# Minibinder variants against a YubB ferredoxin-like domain-containing protein

The target was a YubB ferredoxin-like domain-containing protein from Bacillota.

Target sequence: MPIVQNILHVQGGSAQAAALFDFIADRRYGRGSVDLGRITPMPPWVYRQPTNLDLLAKYGEENCSRGWCLQNWGVDQNTLRPQKSAREYDGGTSVRFQTADRDVRELIRKLSLVFKDLYLDYLWASEDVGSLVGAAQYRDGEALIEFIPAPGSRAAIEKALDILGAKASDFGLAYNPTLGSYEYKGGVTNEQERSHPAGRNAHRVF

Starting binder: SLIKIVSRRLDEVEEKWNSGRMTYSLEDVLIILFNIIDHLKNTPLGPDDDADERARYLRRFQALYARVAAAYRAAQ

The predicted pose of the binder on its target:
Amino acid sequence: MPIVQNILHVQGGSAQAAALFDFIADRRYGRGSVDLGRITPMPPWVYRQPTNLDLLAKYGEENCSRGWCLQNWGVDQNTLRPQKSAREYDGGTSVRFQTADRDVRELIRKLSLVFKDLYLDYLWASEDVGSLVGAAQYRDGEALIEFIPAPGSRAAIEKALDILGAKASDFGLAYNPTLGSYEYKGGVTNEQERSHPAGRNAHRVF
Amino acid sequence: SLIKIVSRRLDEVEEKWNSGRMTYSLEDVLIILFNIIDHLKNTPLGPDDDADERARYLRRFQALYARVAAAYRAAQ
Repeated sequence: MPIVQNILHVQGGSAQAAALFDFIADRRYGRGSVDLGRITPMPPWVYRQPTNLDLLAKYGEENCSRGWCLQNWGVDQNTLRPQKSAREYDGGTSVRFQTADRDVRELIRKLSLVFKDLYLDYLWASEDVGSLVGAAQYRDGEALIEFIPAPGSRAAIEKALDILGAKASDFGLAYNPTLGSYEYKGGVTNEQERSHPAGRNAHRVF
Repeated sequence: SLIKIVSRRLDEVEEKWNSGRMTYSLEDVLIILFNIIDHLKNTPLGPDDDADERARYLRRFQALYARVAAAYRAAQ
């Protein structure tokens, strides 16, 4: 399951930005972390324990934590590594956080309704470079600016590398002028095997 | 300061609702009210805070939430 890197930058007064970051913070780790439940709280009746097929049949998928999160947050779990996000926060007007497989654009739009005078610049990039990437600006529940390049395009790959703060070579990618875009090179055997969780670990077992 | 900022937001929404100047969709009004009410319910009272005043404040906005929710259901 690919990790998605997220950046939330807040334009506006620094006191308002600090209040927003406290509003969304994971109470365990404080400002710089993000708890999606602070934006859309999980109801108490949702089954939160590990599930199996019998429990999913008993409660219904949408009444178990993963299914509820997918429906209400757009991701199947809360942010990943919130303690790391808190440690990396520099006291400024941006926070970085990680999500599993997907972005959380609708939650950021909702957050902009609470802090109606702030401009929320939200950027997301999957570590599966170019497959899911974009940027949007929200204010008072409206998307003011959107840039969402087509998956796998040159624009998507370049935007993803920019958001990730990485070079194409960090992901085994090189620009091919004949194609006008990027291709995998070097130690990657083929693109099917790059699809993880099994492919990457299987290579290491060899 | 967070409590003051989000409480001001509730007062703003109530004023717009009562005056007929609401520009938000009913769904977005419910989002604003629910999120802030839930946040305030989970915020510990400070040493200068009046618990009864806080409870009356929350009941006021929970009642507003119920009225907006009824309007939303009627519009469906």

All structures and binding changes came from computed models of each complex, and none was measured.

## Trial 1: D28Y

The binder's Asp28, in helix 2, formed a salt bridge with target Arg109 and rested against target Leu113. Given D28Y, the binder was predicted to bind far worse than the starting design, which remained the baseline. The variant could not be placed reliably, probably because tyrosine removed the charge pairing and added bulk.

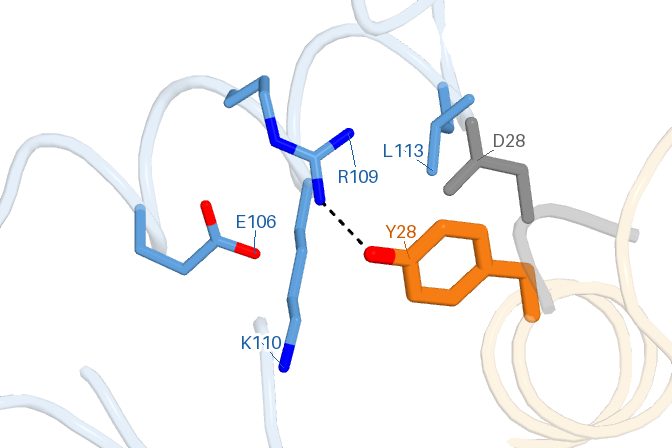
D28Y near target Arg109 and Leu113, with the old side chain in gray, the new one in orange and target residues in blue. Here and below, any dashes link polar atoms that lie close in one sampled model; the text follows the consensus of the predictions, so the two can differ.

## Trial 2: I5K

Ile5, in binder helix 1, lay against target Gln16 and Phe115. When I5K was assessed, the computed verdict was a large loss. No dependable binding arrangement emerged. A charged lysine was presumably a poor partner for the target's nonpolar phenyl ring.

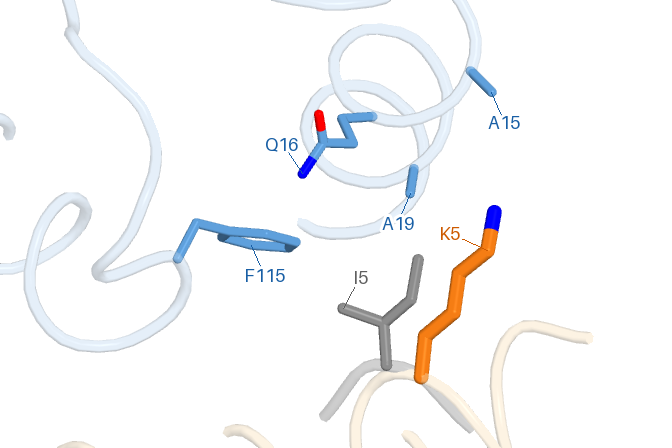
I5K beside target Ala15, Gln16, Ala19 and Phe115.

## Trial 3: N35D

Asn35, in binder helix 2, hydrogen-bonded to the backbone of target Ile39. For the N35D variant, predicted binding deteriorated, and the binder's placement became uncertain. Aspartate has nearly the shape of asparagine, so the likely cause was the exchange of a hydrogen-bond donor for a negative charge.

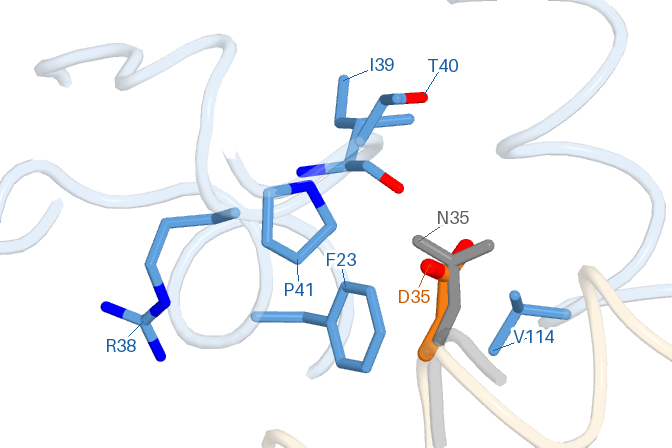
N35D among target Phe23, Arg38, Ile39 and Val114.

## Trial 4: N35Q

N35Q lengthened the same binder side chain, which had bonded to target Ile39, by one carbon. With this edit, the binder was expected to bind far better, and the variant became the baseline. Gln35 packed against target Ile39 and Val114 and hydrogen-bonded to the backbone of target Lys110. The extra length apparently let a neutral amide reach a different backbone partner while covering nonpolar surface.

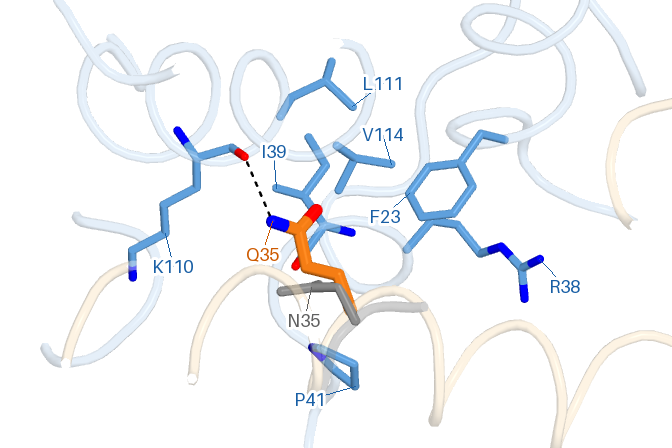
N35Q among target Ile39, Lys110, Leu111 and Val114.

## Trial 5: I5Y

In the new baseline, binder Ile5 only grazed target Ala15, Gln16, Ala19 and Phe115. The prediction for I5Y was a loss. Tyr5 leaned on target Phe115, but binder Leu2 lost its contact with target Ala19. The larger ring may have disturbed the seating of helix 1.

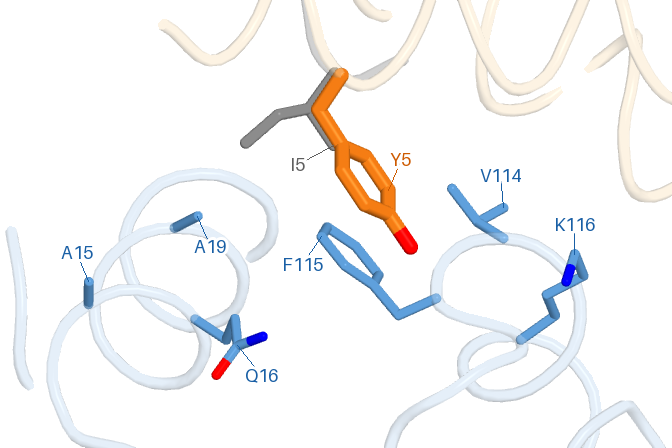
I5Y near target Gln16, Ala19 and Phe115.

## Trial 6: R9L

Arg9, in binder helix 1, formed a salt bridge with target Asp140, hydrogen-bonded to the backbone of target Leu113 and lay along target Val114 and Lys116. For R9L, modelled binding fell sharply, and no reliable complex resulted. Leucine could supply neither polar interaction, which probably explained the drop.

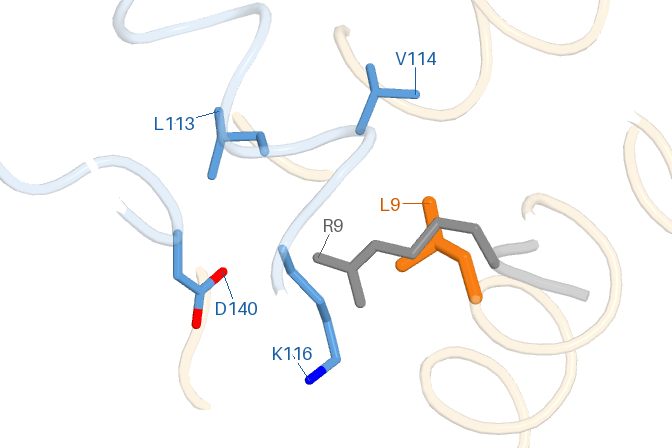
R9L beside target Leu113, Val114, Lys116 and Asp140.

## Trial 7: F34R

Phe34, in binder helix 2, rested on target Pro41. Given F34R, the binder was predicted to bind better, and the edit joined N35Q in the baseline. Arg34 also rested on Pro41, so the contacts did not explain the gain. Arginine's long stem may have preserved the packing while its charged tip suited the surrounding water.

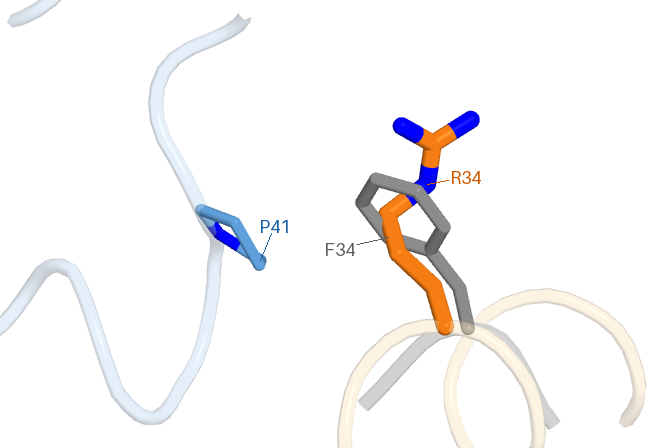
F34R next to target Pro41.

## Trial 8: I5L

Binder Ile5 still made only glancing contact with target Ala15, Gln16, Ala19 and Phe115. The computed verdict on I5L was neutral, and the baseline kept isoleucine. Leu5 just brushed target Ala19. Alongside the lysine and tyrosine variants, this suggested a preference for a medium-sized aliphatic side chain, with some freedom in its branching.

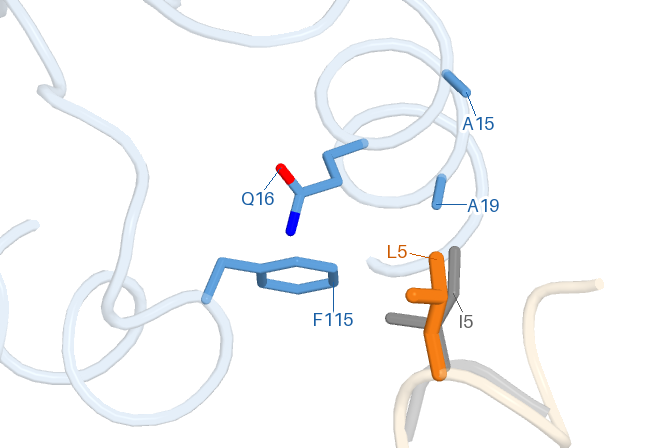
I5L beside target Ala15, Gln16, Ala19 and Phe115.

## Trial 9: R9I

R9I put a branched hydrophobic residue in place of the binder arginine that linked target Asp140 and the Leu113 backbone. Predicted binding deteriorated greatly, leaving no trustworthy contacts to examine. As with leucine, nonpolar packing seemed unable to replace the salt bridge and hydrogen bond.

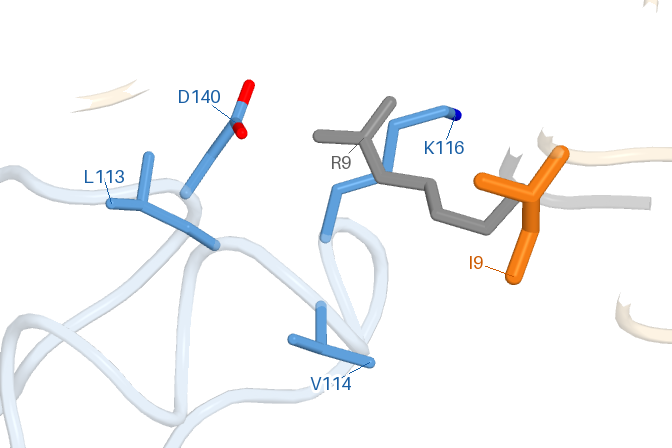
R9I laid onto the baseline's pose, near target Leu113, Lys116 and Asp140.

## Trial 10: R9Y

R9Y exchanged the same binder arginine, the partner of target Asp140, for a ring bearing a hydroxyl. With tyrosine there, the binder was expected to bind far worse, and its position on the target was uncertain. A hydroxyl can donate a hydrogen bond, but it apparently could not stand in for arginine's charge and multiple donors.

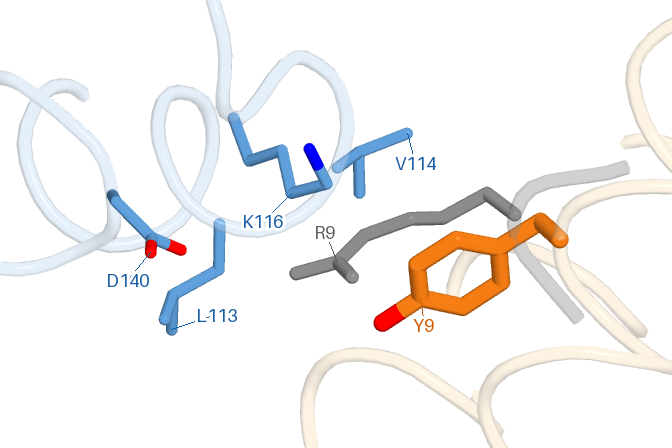
R9Y laid onto the baseline's pose, near target Leu113, Val114 and Asp140.

## Trial 11: I32M

Ile32, in binder helix 2, packed against target Leu113. I32M came out as a large predicted loss, with no well-defined binding arrangement. Both residues are hydrophobic, so shape probably mattered: the longer, more flexible methionine may have fitted poorly where a compact, branched side chain had sat.

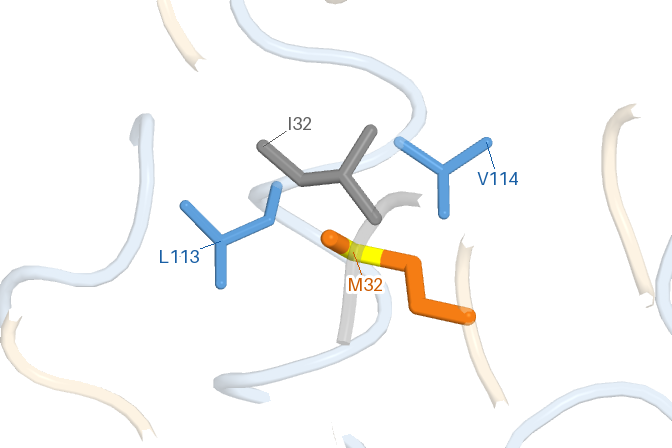
I32M next to target Leu113 and Val114.

## Trial 12: R34E

R34E reversed the charge of the binder residue lying on target Pro41. Modelled binding remained about the same, and the baseline kept arginine. Glu34 had no consistent target contact, and binder His39 lost a hydrogen bond to target Arg38. Since both charges were tolerated, the earlier gain over phenylalanine may have reflected polarity more than positive charge.

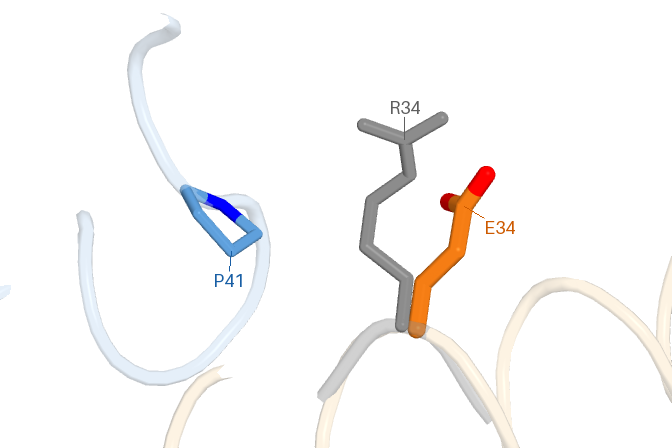
R34E next to target Pro41.

## Trial 13: Y24D

Tyr24, in a binder loop, packed against target Leu113 and Asp140 and hydrogen-bonded to the latter. Given Y24D, the binder was predicted to bind far worse. Asp24 placed a negative charge close to target Asp140, and binder Arg34 lost contact with target Pro41. Repulsion probably compounded the loss of the ring and its hydrogen bond.

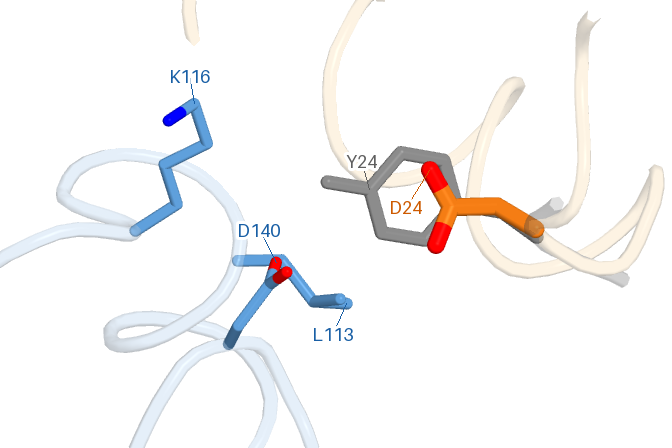
Y24D near target Leu113, Lys116 and Asp140.

## Trial 14: Y24F

Y24F kept the ring of binder Tyr24 and removed only the hydroxyl, its likely link to target Asp140. The computed verdict was a large loss, and the variant could not be positioned with confidence. The ring alone appeared insufficient, pointing to the hydrogen bond as an important part of tyrosine's role.

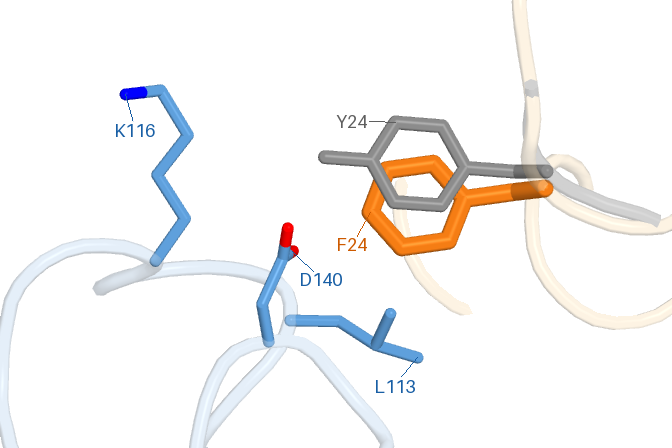
Y24F laid onto the baseline's pose, near target Leu113, Lys116 and Asp140.

## Trial 15: F61A

Phe61, in binder helix 3, had no consistent contact with the target. For the F61A variant, predicted binding improved, and the edit was carried into the baseline. Ala61 likewise stayed clear of the target. Binder Arg9 gained a hydrogen bond to the backbone of target Val114. Meanwhile, binder Leu2 and Ile36 lost their packing against target Ala19 and Val114, respectively, and binder His39 lost a hydrogen bond to target Arg38. The smaller residue may have let the helices settle differently, but these mixed changes did not clearly explain the gain.

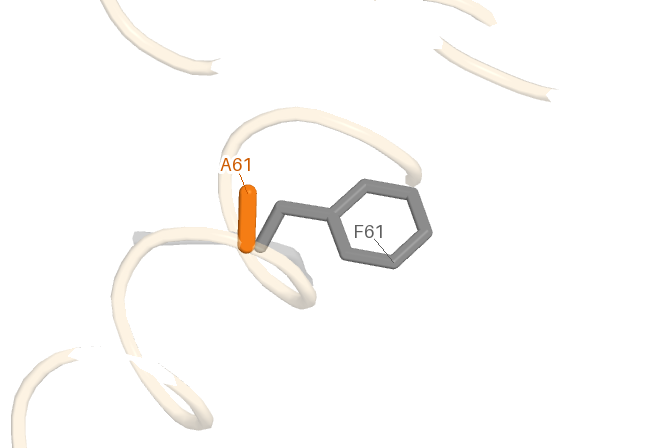
F61A in the binder, with no target residue close enough to be drawn.

## Trial 16: E12N

Glu12, in binder helix 1, only skimmed target Lys116. With E12N, the binder was expected to bind far worse. Asn12 still skimmed that lysine, but binder Ile5 and Val6 lost their packing against target Phe115 and Phe23, respectively, and binder Arg9 lost its bond to the target's Val114 backbone. Glutamate may have steadied helix 1 through charge attraction, and asparagine is also a poorer helix former.

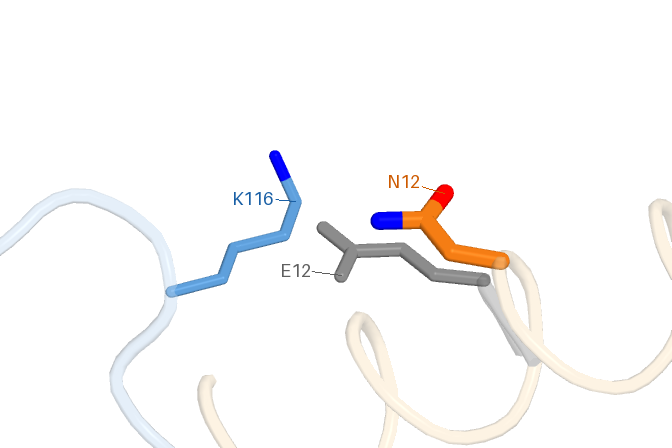
E12N next to target Lys116.

## Trial 17: I31V

Ile31, in binder helix 2, sat against target Lys110 and Leu113. The prediction for I31V was neutral, so the baseline was unchanged. Val31 kept both contacts, suggesting that isoleucine's extra carbon contributed little.

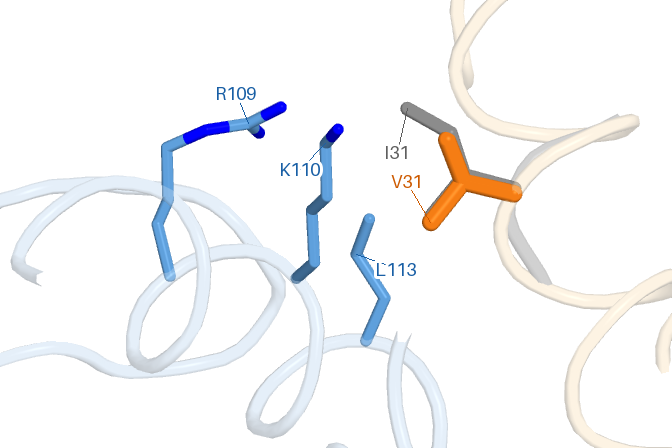
I31V beside target Arg109, Lys110 and Leu113.

## The design with F34R, N35Q and F61A

The best design overall carried F34R, N35Q and F61A. It was predicted to bind far better than the start, with a confidently modelled interface.

Final binder: SLIKIVSRRLDEVEEKWNSGRMTYSLEDVLIILRQIIDHLKNTPLGPDDDADERARYLRRAQALYARVAAAYRAAQ

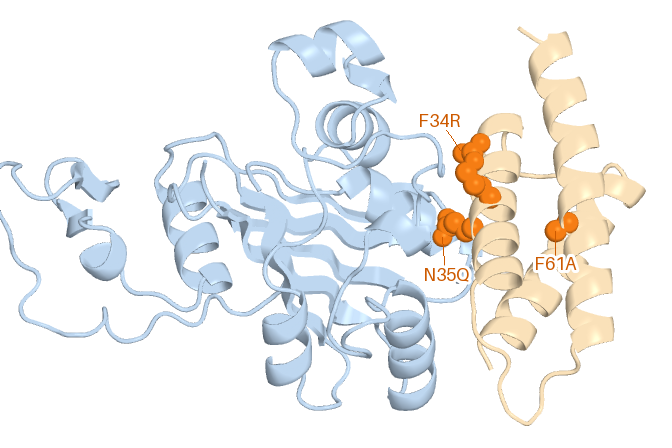
The whole final complex, with the target in pale blue, the binder in pale orange and the side chains from F34R, N35Q and F61A as orange spheres.

## What the target wanted from a binder

The predictions favored nonpolar packing around target Leu113 and Val114, bordered by specific polar contacts. Binder Arg9 and Tyr24 both engaged target Asp140, and neither tolerated any replacement tried. Binder Asp28 supplied a negative charge for target Arg109, and binder Ile32 set a compact, branched side chain against target Leu113. At binder position 35, glutamine's long neutral amide was preferred and reached the backbone of target Lys110.

Other binder positions allowed more freedom: isoleucine or leucine at 5, isoleucine or valine at 31, and arginine or glutamate at 34. Residues with little or no target contact also mattered, as the predictions favored glutamate over asparagine at 12 and alanine over phenylalanine at 61.

The binder edits to avoid, by these predictions, were those that removed the charge at 9, 12 or 28 or the tyrosine hydroxyl at 24, along with aspartate at 35, methionine at 32, and lysine or tyrosine at 5.